An arginine juts from a loop beside a serine and an alanine, offering a positive charge next to exposed backbone. It marks a site on the ribosomal protein eL8/eL30/eS12/Gadd45 domain-containing protein of Staphylococcus felis, the target of a 94-residue helical minibinder.

Target sequence: MNHQSFLNFLGIAMRAGKVKTGEAVILTELKKKQLKLVLIAKDASKNTQHQMINKCNTYQIPYRIVCDRFELGNALGKSARVNVGITDQGFAKKLISMIDE

Starting binder: SSHRKKIRKAYNKLSKSEQKVVRKFLKNANKGKFSEDEDDIEEQLDYYSGDGIEELKKVKGLSKSEKKIVRKFLKKLKKIRKKFLKALDEDDDD

Here is the predicted structure of the unmutated complex.
């Protein structure tokens, strides 16, 4: 994966209004089926990763464990973020393709 | 959301000096990359309501008395988070 291209595109998704952050917000949006992808930081706690993965599996939403929390936060122009939700299918598909290449 | 409002209410009940200590924790836990915008503070508190006590053990630059303040507050946030997760899971059992 080209890390910088991925983080740049994540920033584009944020500016387009297609990103949600915050554990409670993301869990709520997962339940509503409003998320198309969840990104989880590599350095998130085991409890945080396990809970988020379980909910993604329950609602059949793809997830990827990528980057550290500071890289994710910086791409969004924010403090550290351990969970990032993508609300748009097009952005989600592109992000997944970048991660999986 | 009502969860975010509960976190805000708990933070606002702290004295201004206690709030400053909590923000010091957030800044140090974020290695200086920390926004003092209220919405960002609330989102960071939401994150640390999960495993913030464990993160507090790793954070440098806080005194023992400062860590005691933060730990007490994080325990309150952990209770708020537990109630949120229980409510969310009860809807899943439908």
């Amino acid at each position: 994966m080209n890390h910088q291209s991925f983080l740049n595109f994540l920033g584009i998704a944020m500016r387009a209004g297609k990103v949600k952050t915050g554990e409670a917000v993301i869990l709520t949006e997962l339940k509503k089926k409003q998320l198309k992808l969840v990104l989880i930081a590599k350095d998130a706690s085991k409890n945080t990763q396990h809970q988020m993965i379980n909910k993604c599996n329950t609602y059949q939403i793809p997830y990827r464990i990528v980057c550290d929390r500071f890289e994710l936060g910086n791409a969004l122009g924010k403090s550290a973020r351990v969970n990032v939700g993508i609300t748009d299918q097009g952005f989600a598909k592109k992000l997944i393709s970048m991660i999986d290449e | 959301s009502s969860h975010r409002k509960k976190i805000r209410k708990a933070y606002n009940k702290l004295s201004k000096s206690e709030q400053k200590v909590v923000r010091k924790f957030l800044k140090n836990a974020n290695k200086g990359k920390f926004s003092e915008d209220e919405d960002d503070i609330e989102e960071q508190l939401d994150y640390y309501s999960g495993d913030g006590i464990e993160e507090l053990k790793k954070v440098k630059g806080l005194s023992k008395s400062e860590k005691k303040i933060v730990r007490k507050f994080l325990k309150k946030l952990k209770k708020i988070r537990k109630k949120f997760l229980k409510a969310l899971d009860e809807d899943d059992d439908d």

Each effect reported here is computed from a predicted structure, and nothing is measured. Swaps always refer to the binder, and each candidate is built on and compared with the best design so far.

## Candidate 1

Y47, in binder helix 3, hydrogen-bonds to target R69 and rests against target V82. Does Y47F affect binding?

Result: It doesn't appear to in the prediction, and the starting design stays. F47 lies against both target residues without the hydrogen bond, so the hydroxyl seems to add little.

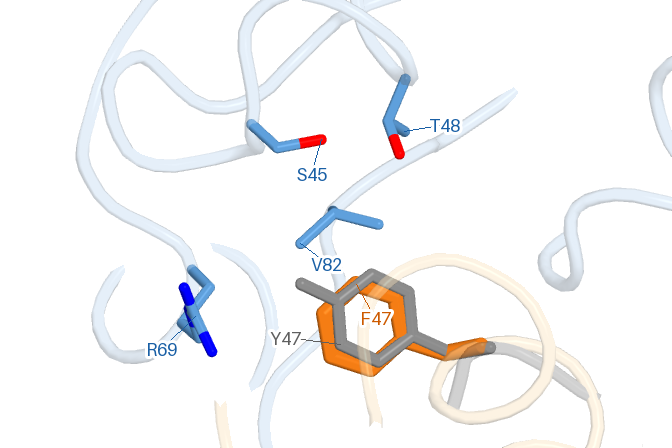
Y47F near target R69 and V82, with the old side chain gray, the new one orange and target residues blue. Each close-up shows one of several predicted models, with close polar atoms joined by dashes; the text counts only contacts that most of the models share.

## Candidate 2

D40, in helix 3, hydrogen-bonds to target S79 and forms a salt bridge with target R81. After D40T, does the binder attach better?

Result: No, it is predicted to attach about as before, and the swap is dropped. T40 makes no lasting contact, but binder D39 engages target K78 and S79, which may compensate.

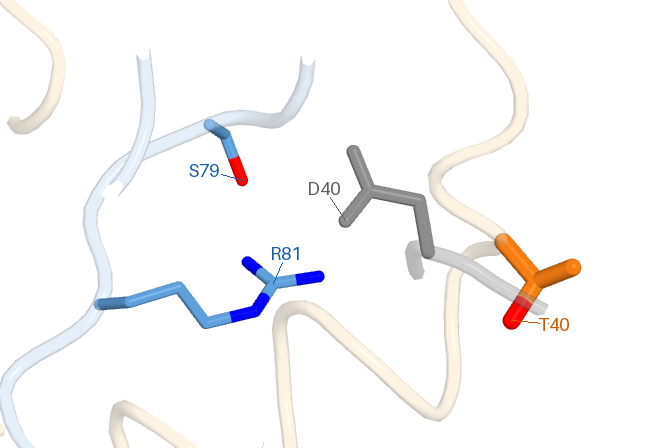
D40T near target S79 and R81.

## Candidate 3

Would Y47I, replacing the tyrosine that touches target R69 and V82, make the binder better?

Result: Probably, yes. Predicted binding improves, and this becomes the best design so far. I47 nestles against target R81 and V82, while binder D40 loses its hold on target S79. Since tyrosine and phenylalanine fare alike, a compact, branched side chain probably fits here better than a ring.

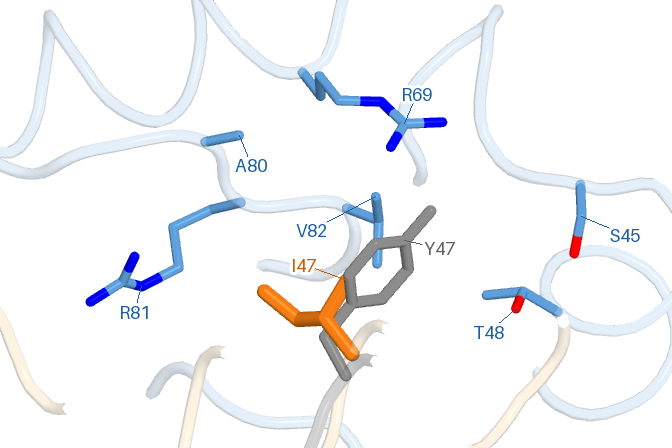
Y47I near target R69, R81 and V82.

## Candidate 4

G50, in helix 3, grazes target T48. In helix 4, D89 forms a salt bridge with target K55, and D91 with target K31. Would G50N, D89H and D91T help or hurt?

Result: Hurt, by prediction, so they are dropped. N50 hydrogen-bonds to target T48 and T91 to target K31, while H89 only brushes target K55. The new bonds may not repay the lost salt bridges, though no single swap can be blamed.

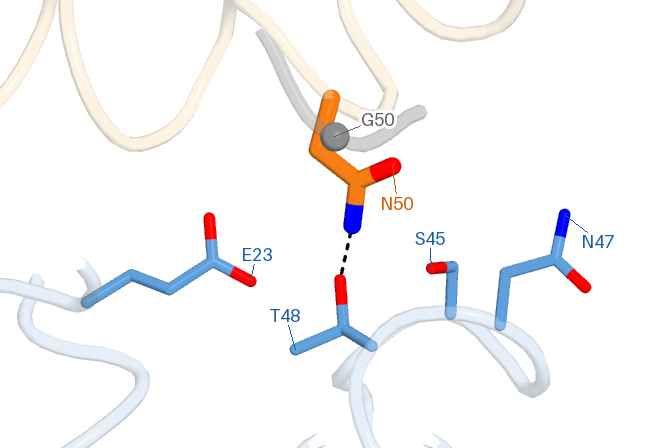
G50N near target S45, N47 and T48.

## Candidate 5

Binder K31, in a loop, leans on target F70, and D51, in helix 3, hydrogen-bonds to target S45. In helix 4, binder R81 pairs with target E23, and F84 covers target A24 and L27. What do K31I, D51L, R81L and F84M do to the complex?

Result: They weaken it greatly in the prediction and are discarded. No reliable binding arrangement emerges, so new contacts cannot be read. Replacing several charged side chains with greasy ones plausibly leaves polar target groups without partners.

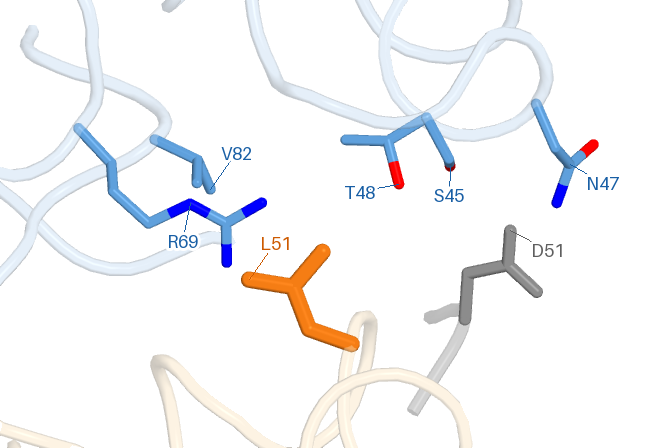
D51L near target S45, T48 and R69.

## Candidate 6

D40 now has no stable contact. E55, in helix 3, pairs with target R69, and D92, in the tail, bonds to target K55 and Y59. Do D40E, E55Q and D92E affect binding?

Result: They seem to: predicted binding improves, and all three are carried forward. E40 hydrogen-bonds to target S79 and forms a salt bridge with target R81. Q55 rests on target R69, and E92 keeps the old bonds while also lying against target Y59. Glutamate's longer reach may help, but the credit belongs to the set.

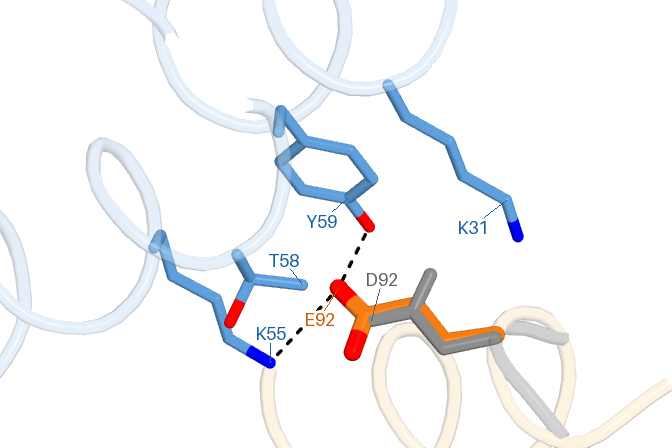
D92E near target K55 and Y59.

## Candidate 7

S17, in helix 2, makes no lasting target contact. After S17K, does the binder attach better?

Result: No, modelled binding is about as before, and the swap is left out. K17 also stays clear of the target, probably too far away for its charge to matter.

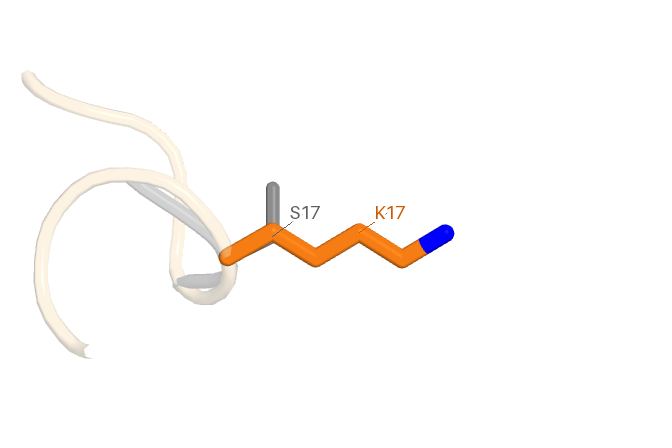
S17K, with no target residue close enough to draw.

## Candidate 8

Binder K31 touches target F70, E40 holds target S79 and R81, Q44 in helix 3 hydrogen-bonds to the backbone of target A80, and binder R81 pairs with target E23. Would K31G, E40D, Q44N and R81H make the binder better?

Result: Probably not; predicted binding is far worse, and they are dropped. D40 keeps its partners, but G31 loses contact, N44 only skims the target loop, and H81 has a hydrogen bond in place of the salt bridge. Every side chain is shorter, so lost reach is a plausible shared cause.

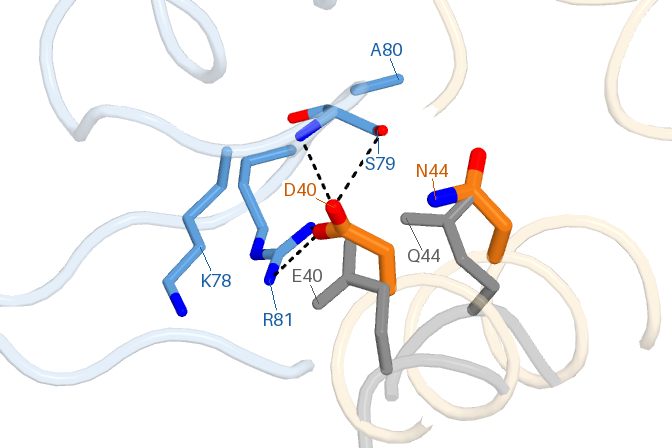
E40D and Q44N near target S79, A80 and R81.

## Candidate 9

E43, in helix 3, hydrogen-bonds to target T21 and the G22 backbone and pairs with target R81. D51 now pairs with target R69, and L88, in helix 4, lies against target L27 and K31. Would E43D, D51A and L88I help or hurt?

Result: They are predicted to hurt and are not kept. D43 retains target R81 but misses T21 and G22, A51 has no charge for a salt bridge, and I88 makes only glancing contact. Any of these losses could contribute.

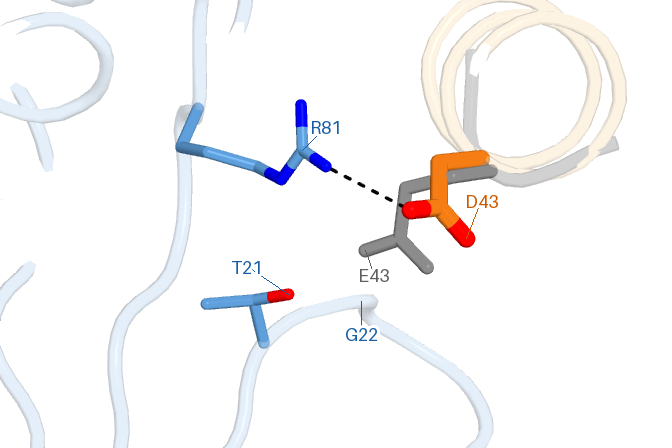
E43D near target T21, G22 and R81.

## Candidate 10

The backbone of loop residue K33 bonds to target S79, and Q44 bonds to target A80. Y48, in helix 3, grazes target R69, and D91 pairs with target K31. What do K33F, Q44Y, Y48R and D91E do to the complex?

Result: They sharply weaken the modelled complex and are discarded. F33 meets target F70, Y44 shifts to target S79, and E91 keeps the salt bridge. R48 puts a positive charge beside target R69, and binder N30, like position 44, loses its bond to target A80. Repulsion and lost backbone bonds are both plausible causes.

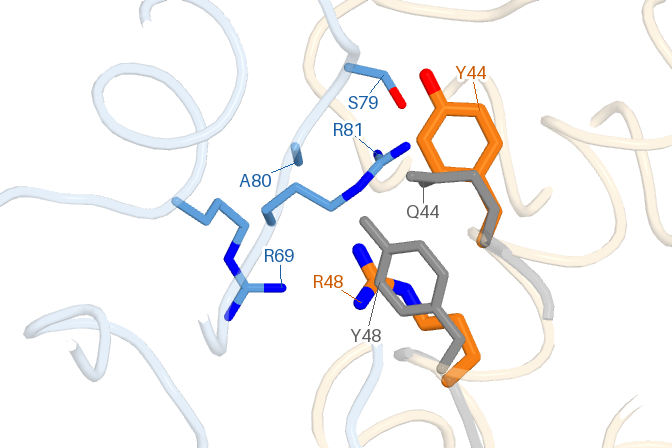
Q44Y and Y48R near target R69, S79 and A80.

## Candidate 11

E40 holds target S79 and R81, L88 touches target L27 and K31, and E92 holds target K55 and Y59. Do E40D, L88Q and E92D affect binding?

Result: They seem to: computed binding weakens, so they are dropped. Both aspartates keep their partners, though D40 misses the target S79 backbone. Q88 trades nonpolar contact for a hydrogen bond to the target L27 backbone. That trade may be costly, but the shorter acids could share the blame.

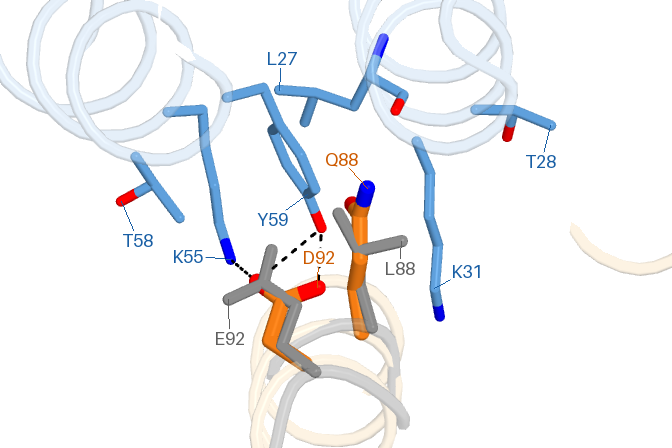
E92D and L88Q near target L27, K31, K55 and Y59.

## Candidate 12

A29, in helix 2, and binder K31 lie by target F70. E43 bonds to target T21, G22 and R81, and D51 pairs with target R69. After A29W, K31W, E43Q and D51Y, does the binder attach better?

Result: No, it is predicted to attach far less well, and the swaps are dropped. The binder finds no convincing placement. Bulky rings may crowd the interface just as the acids facing the target's arginines disappear.

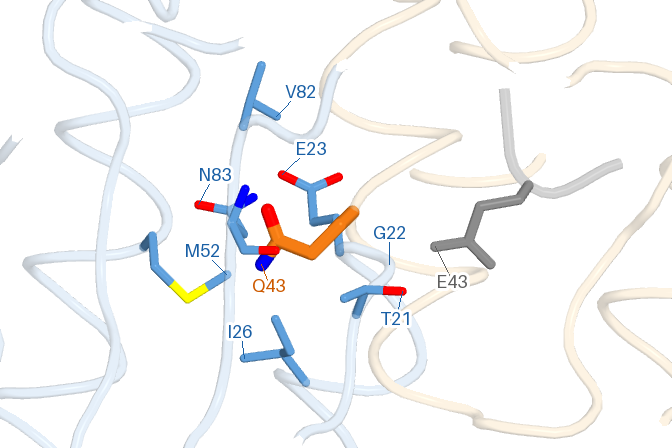
E43Q laid onto the earlier design's pose, near target T21, G22 and E23.

## Candidate 13

S2, in helix 1, has no steady partner on the target. Would S2K make the binder better?

Result: Probably not; predicted binding looks unchanged, and the swap is left out. K2 finds no partner either, which likely explains its lack of effect.

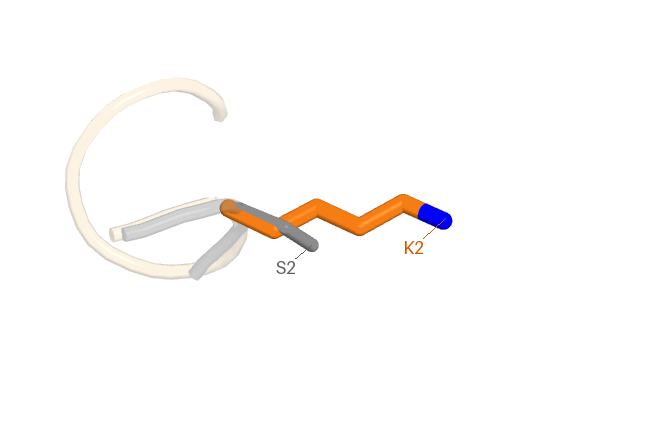
S2K, with no target residue within drawing range.

## Candidate 14

N30, in helix 2, hydrogen-bonds to the target A80 backbone. E40 pairs with target R81, D51 with target R69, and L88 touches target L27 and K31. Would N30E, E40R, D51N and L88K help or hurt?

Result: Hurt, and severely, in the prediction; none is kept. No dependable pose is found. R40 and K88 would bring positive charges toward target R81 and K31, so repulsion is a reasonable guess, though all four swaps alter charge.

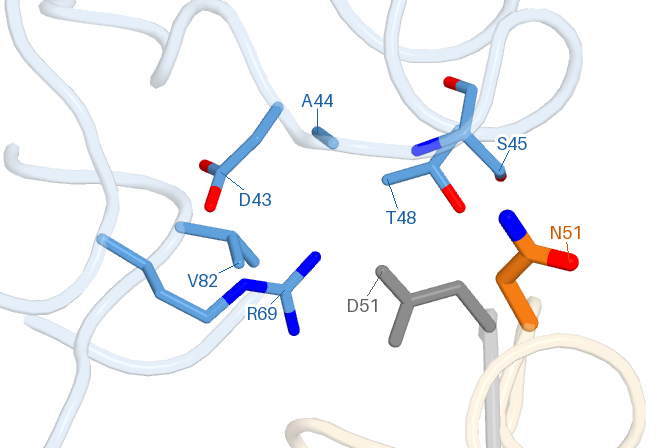
D51N laid onto the earlier design's pose, near target S45, T48 and R69.

## Candidate 15

D91 forms a salt bridge with target K31. What does D91G do to the strength of the complex?

Result: Nothing notable is predicted, and the swap is not adopted. G91 bonds to target K31 through its backbone, and binder E92 lets go of target K55 and Y59. These contacts near the tail may be dispensable, or offset by small gains such as binder R81 bonding to target N47.

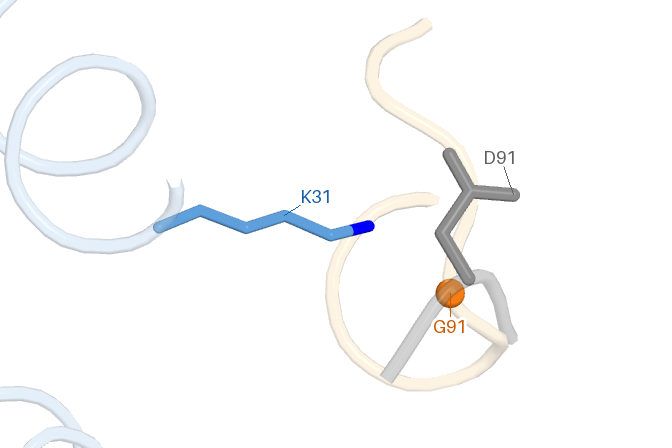
D91G near target K31.

## Candidate 16

Binder R81 lies along target E23 and forms a salt bridge with it. Does R81H alone affect binding?

Result: It seems to: predicted binding weakens, and the arginine stays. H81 hardly reaches target E23. Histidine is shorter and mostly neutral, so length and positive charge probably matter here. This swap may also account for part of the drop in candidate 8.

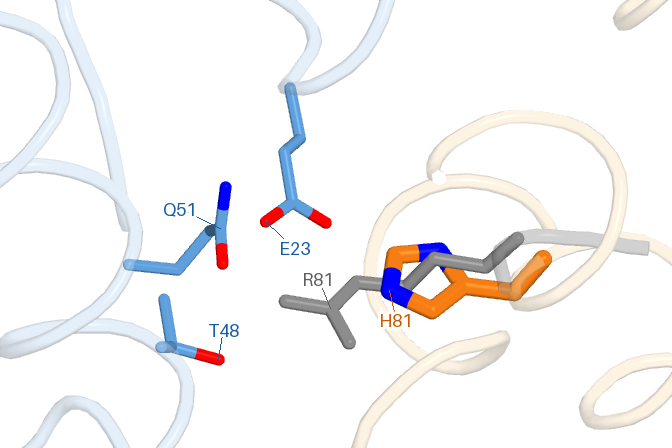
R81H near target E23, T48 and Q51.

## Candidate 17

Y48 grazes target R69, while N12 in helix 1, I53 in helix 3 and L74 in helix 4 make no lasting target contact. After N12K, Y48L, I53E and L74V, does the binder attach better?

Result: Yes, it is predicted to attach better, and all four are carried forward. None of the new side chains holds the target, so their contacts don't explain the gain. Binder D51 picks up hydrogen bonds to target S45 and T48, which suggests that helix 3 settles differently.

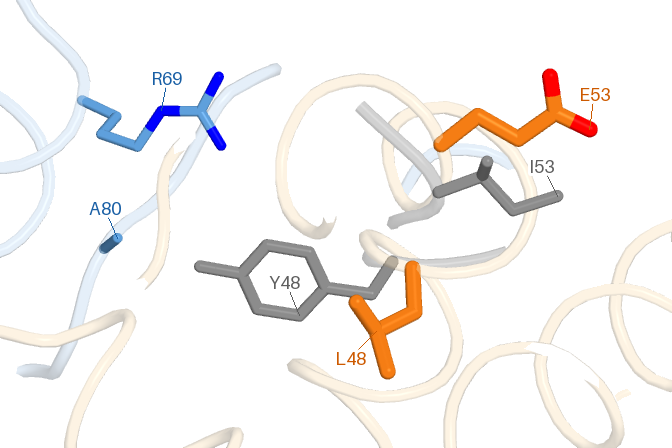
Y48L and I53E near target R69 and A80.

## Candidate 18

E54, in helix 3, rests against target S45. Would E54Y make the binder better?

Result: Probably not; computed binding looks unchanged, and the glutamate stays. Y54 merely brushes target D43, S45 and R69, apparently finding no snug place for its ring.

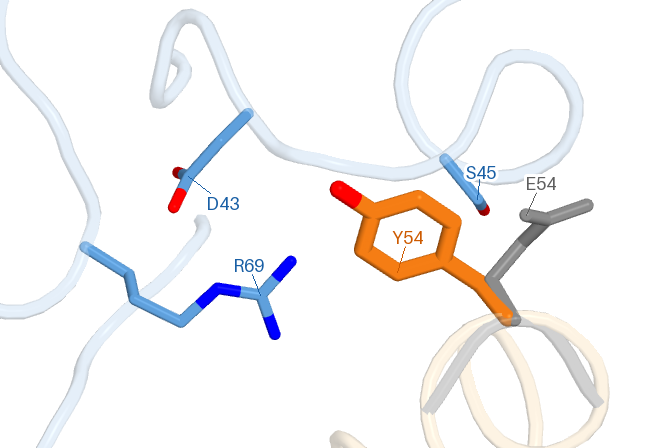
E54Y near target D43, S45 and R69.

## Candidate 19

D46, in helix 3, hydrogen-bonds to the backbone of target E23 while sitting near that residue's negative charge. Would D46V help or hurt?

Result: It is predicted to hurt and is dropped. V46 scarcely touches target E23, and binder E43 loses its bonds to target T21 and R81. The backbone hydrogen bond seems worth more than relief from repulsion, perhaps because it helps position E43.

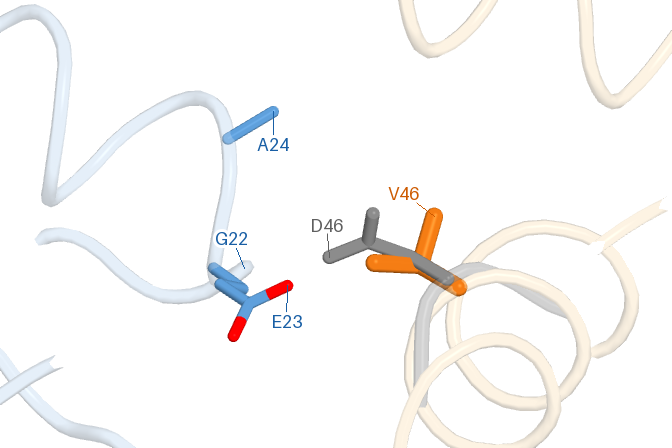
D46V near target G22, E23 and A24.

## What this target wants

The best design overall is candidate 17, which carries N12K, D40E, Y47I, Y48L, I53E, E55Q, L74V and D92E. Its interface is confidently modelled, and it is predicted to bind far better than the start.

Final binder: SSHRKKIRKAYKKLSKSEQKVVRKFLKNANKGKFSEDEDEIEEQLDILSGDGEEQLKKVKGLSKSEKKIVRKFVKKLKKIRKKFLKALDEDEDD

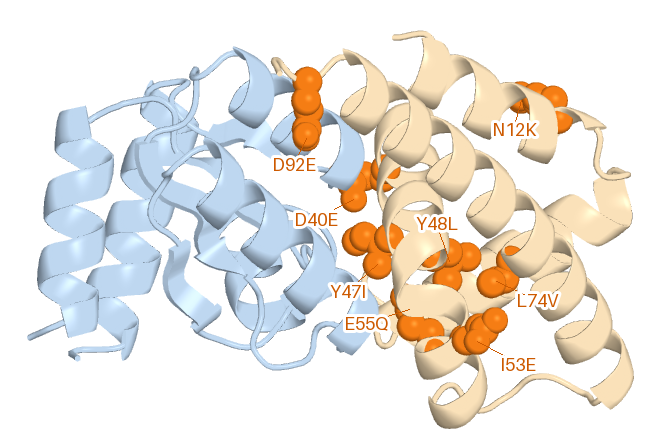
The final complex, with the target pale blue, the binder pale orange and side chains that differ from the start as orange spheres.

The predictions favor an interface carried by binder helices 3 and 4. Single swaps give the clearest guidance: a compact, branched nonpolar residue at binder position 47 against target V82, an aspartate at 46 for the target E23 backbone, and an arginine at 81 for the target E23 side chain.

Grouped swaps and modelled contacts suggest the rest. Glutamates at binder positions 40 and 43 engage target R81, with the first also reaching S79 and the second T21 and G22. Binder D51 serves target S45, T48 and R69, binder N30 and Q44 bond to the target A80 backbone, and binder F84 and L88 cover target L27. Binder positions 2, 17, 54 and 91 tolerate the swaps tried.

The predictions disfavor valine at binder position 46 and histidine at 81. Less certainly, they argue against placing positive charges beside the target's arginines, shortening side chains that reach its backbone, making position 88 polar, and stripping several charged contacts at once.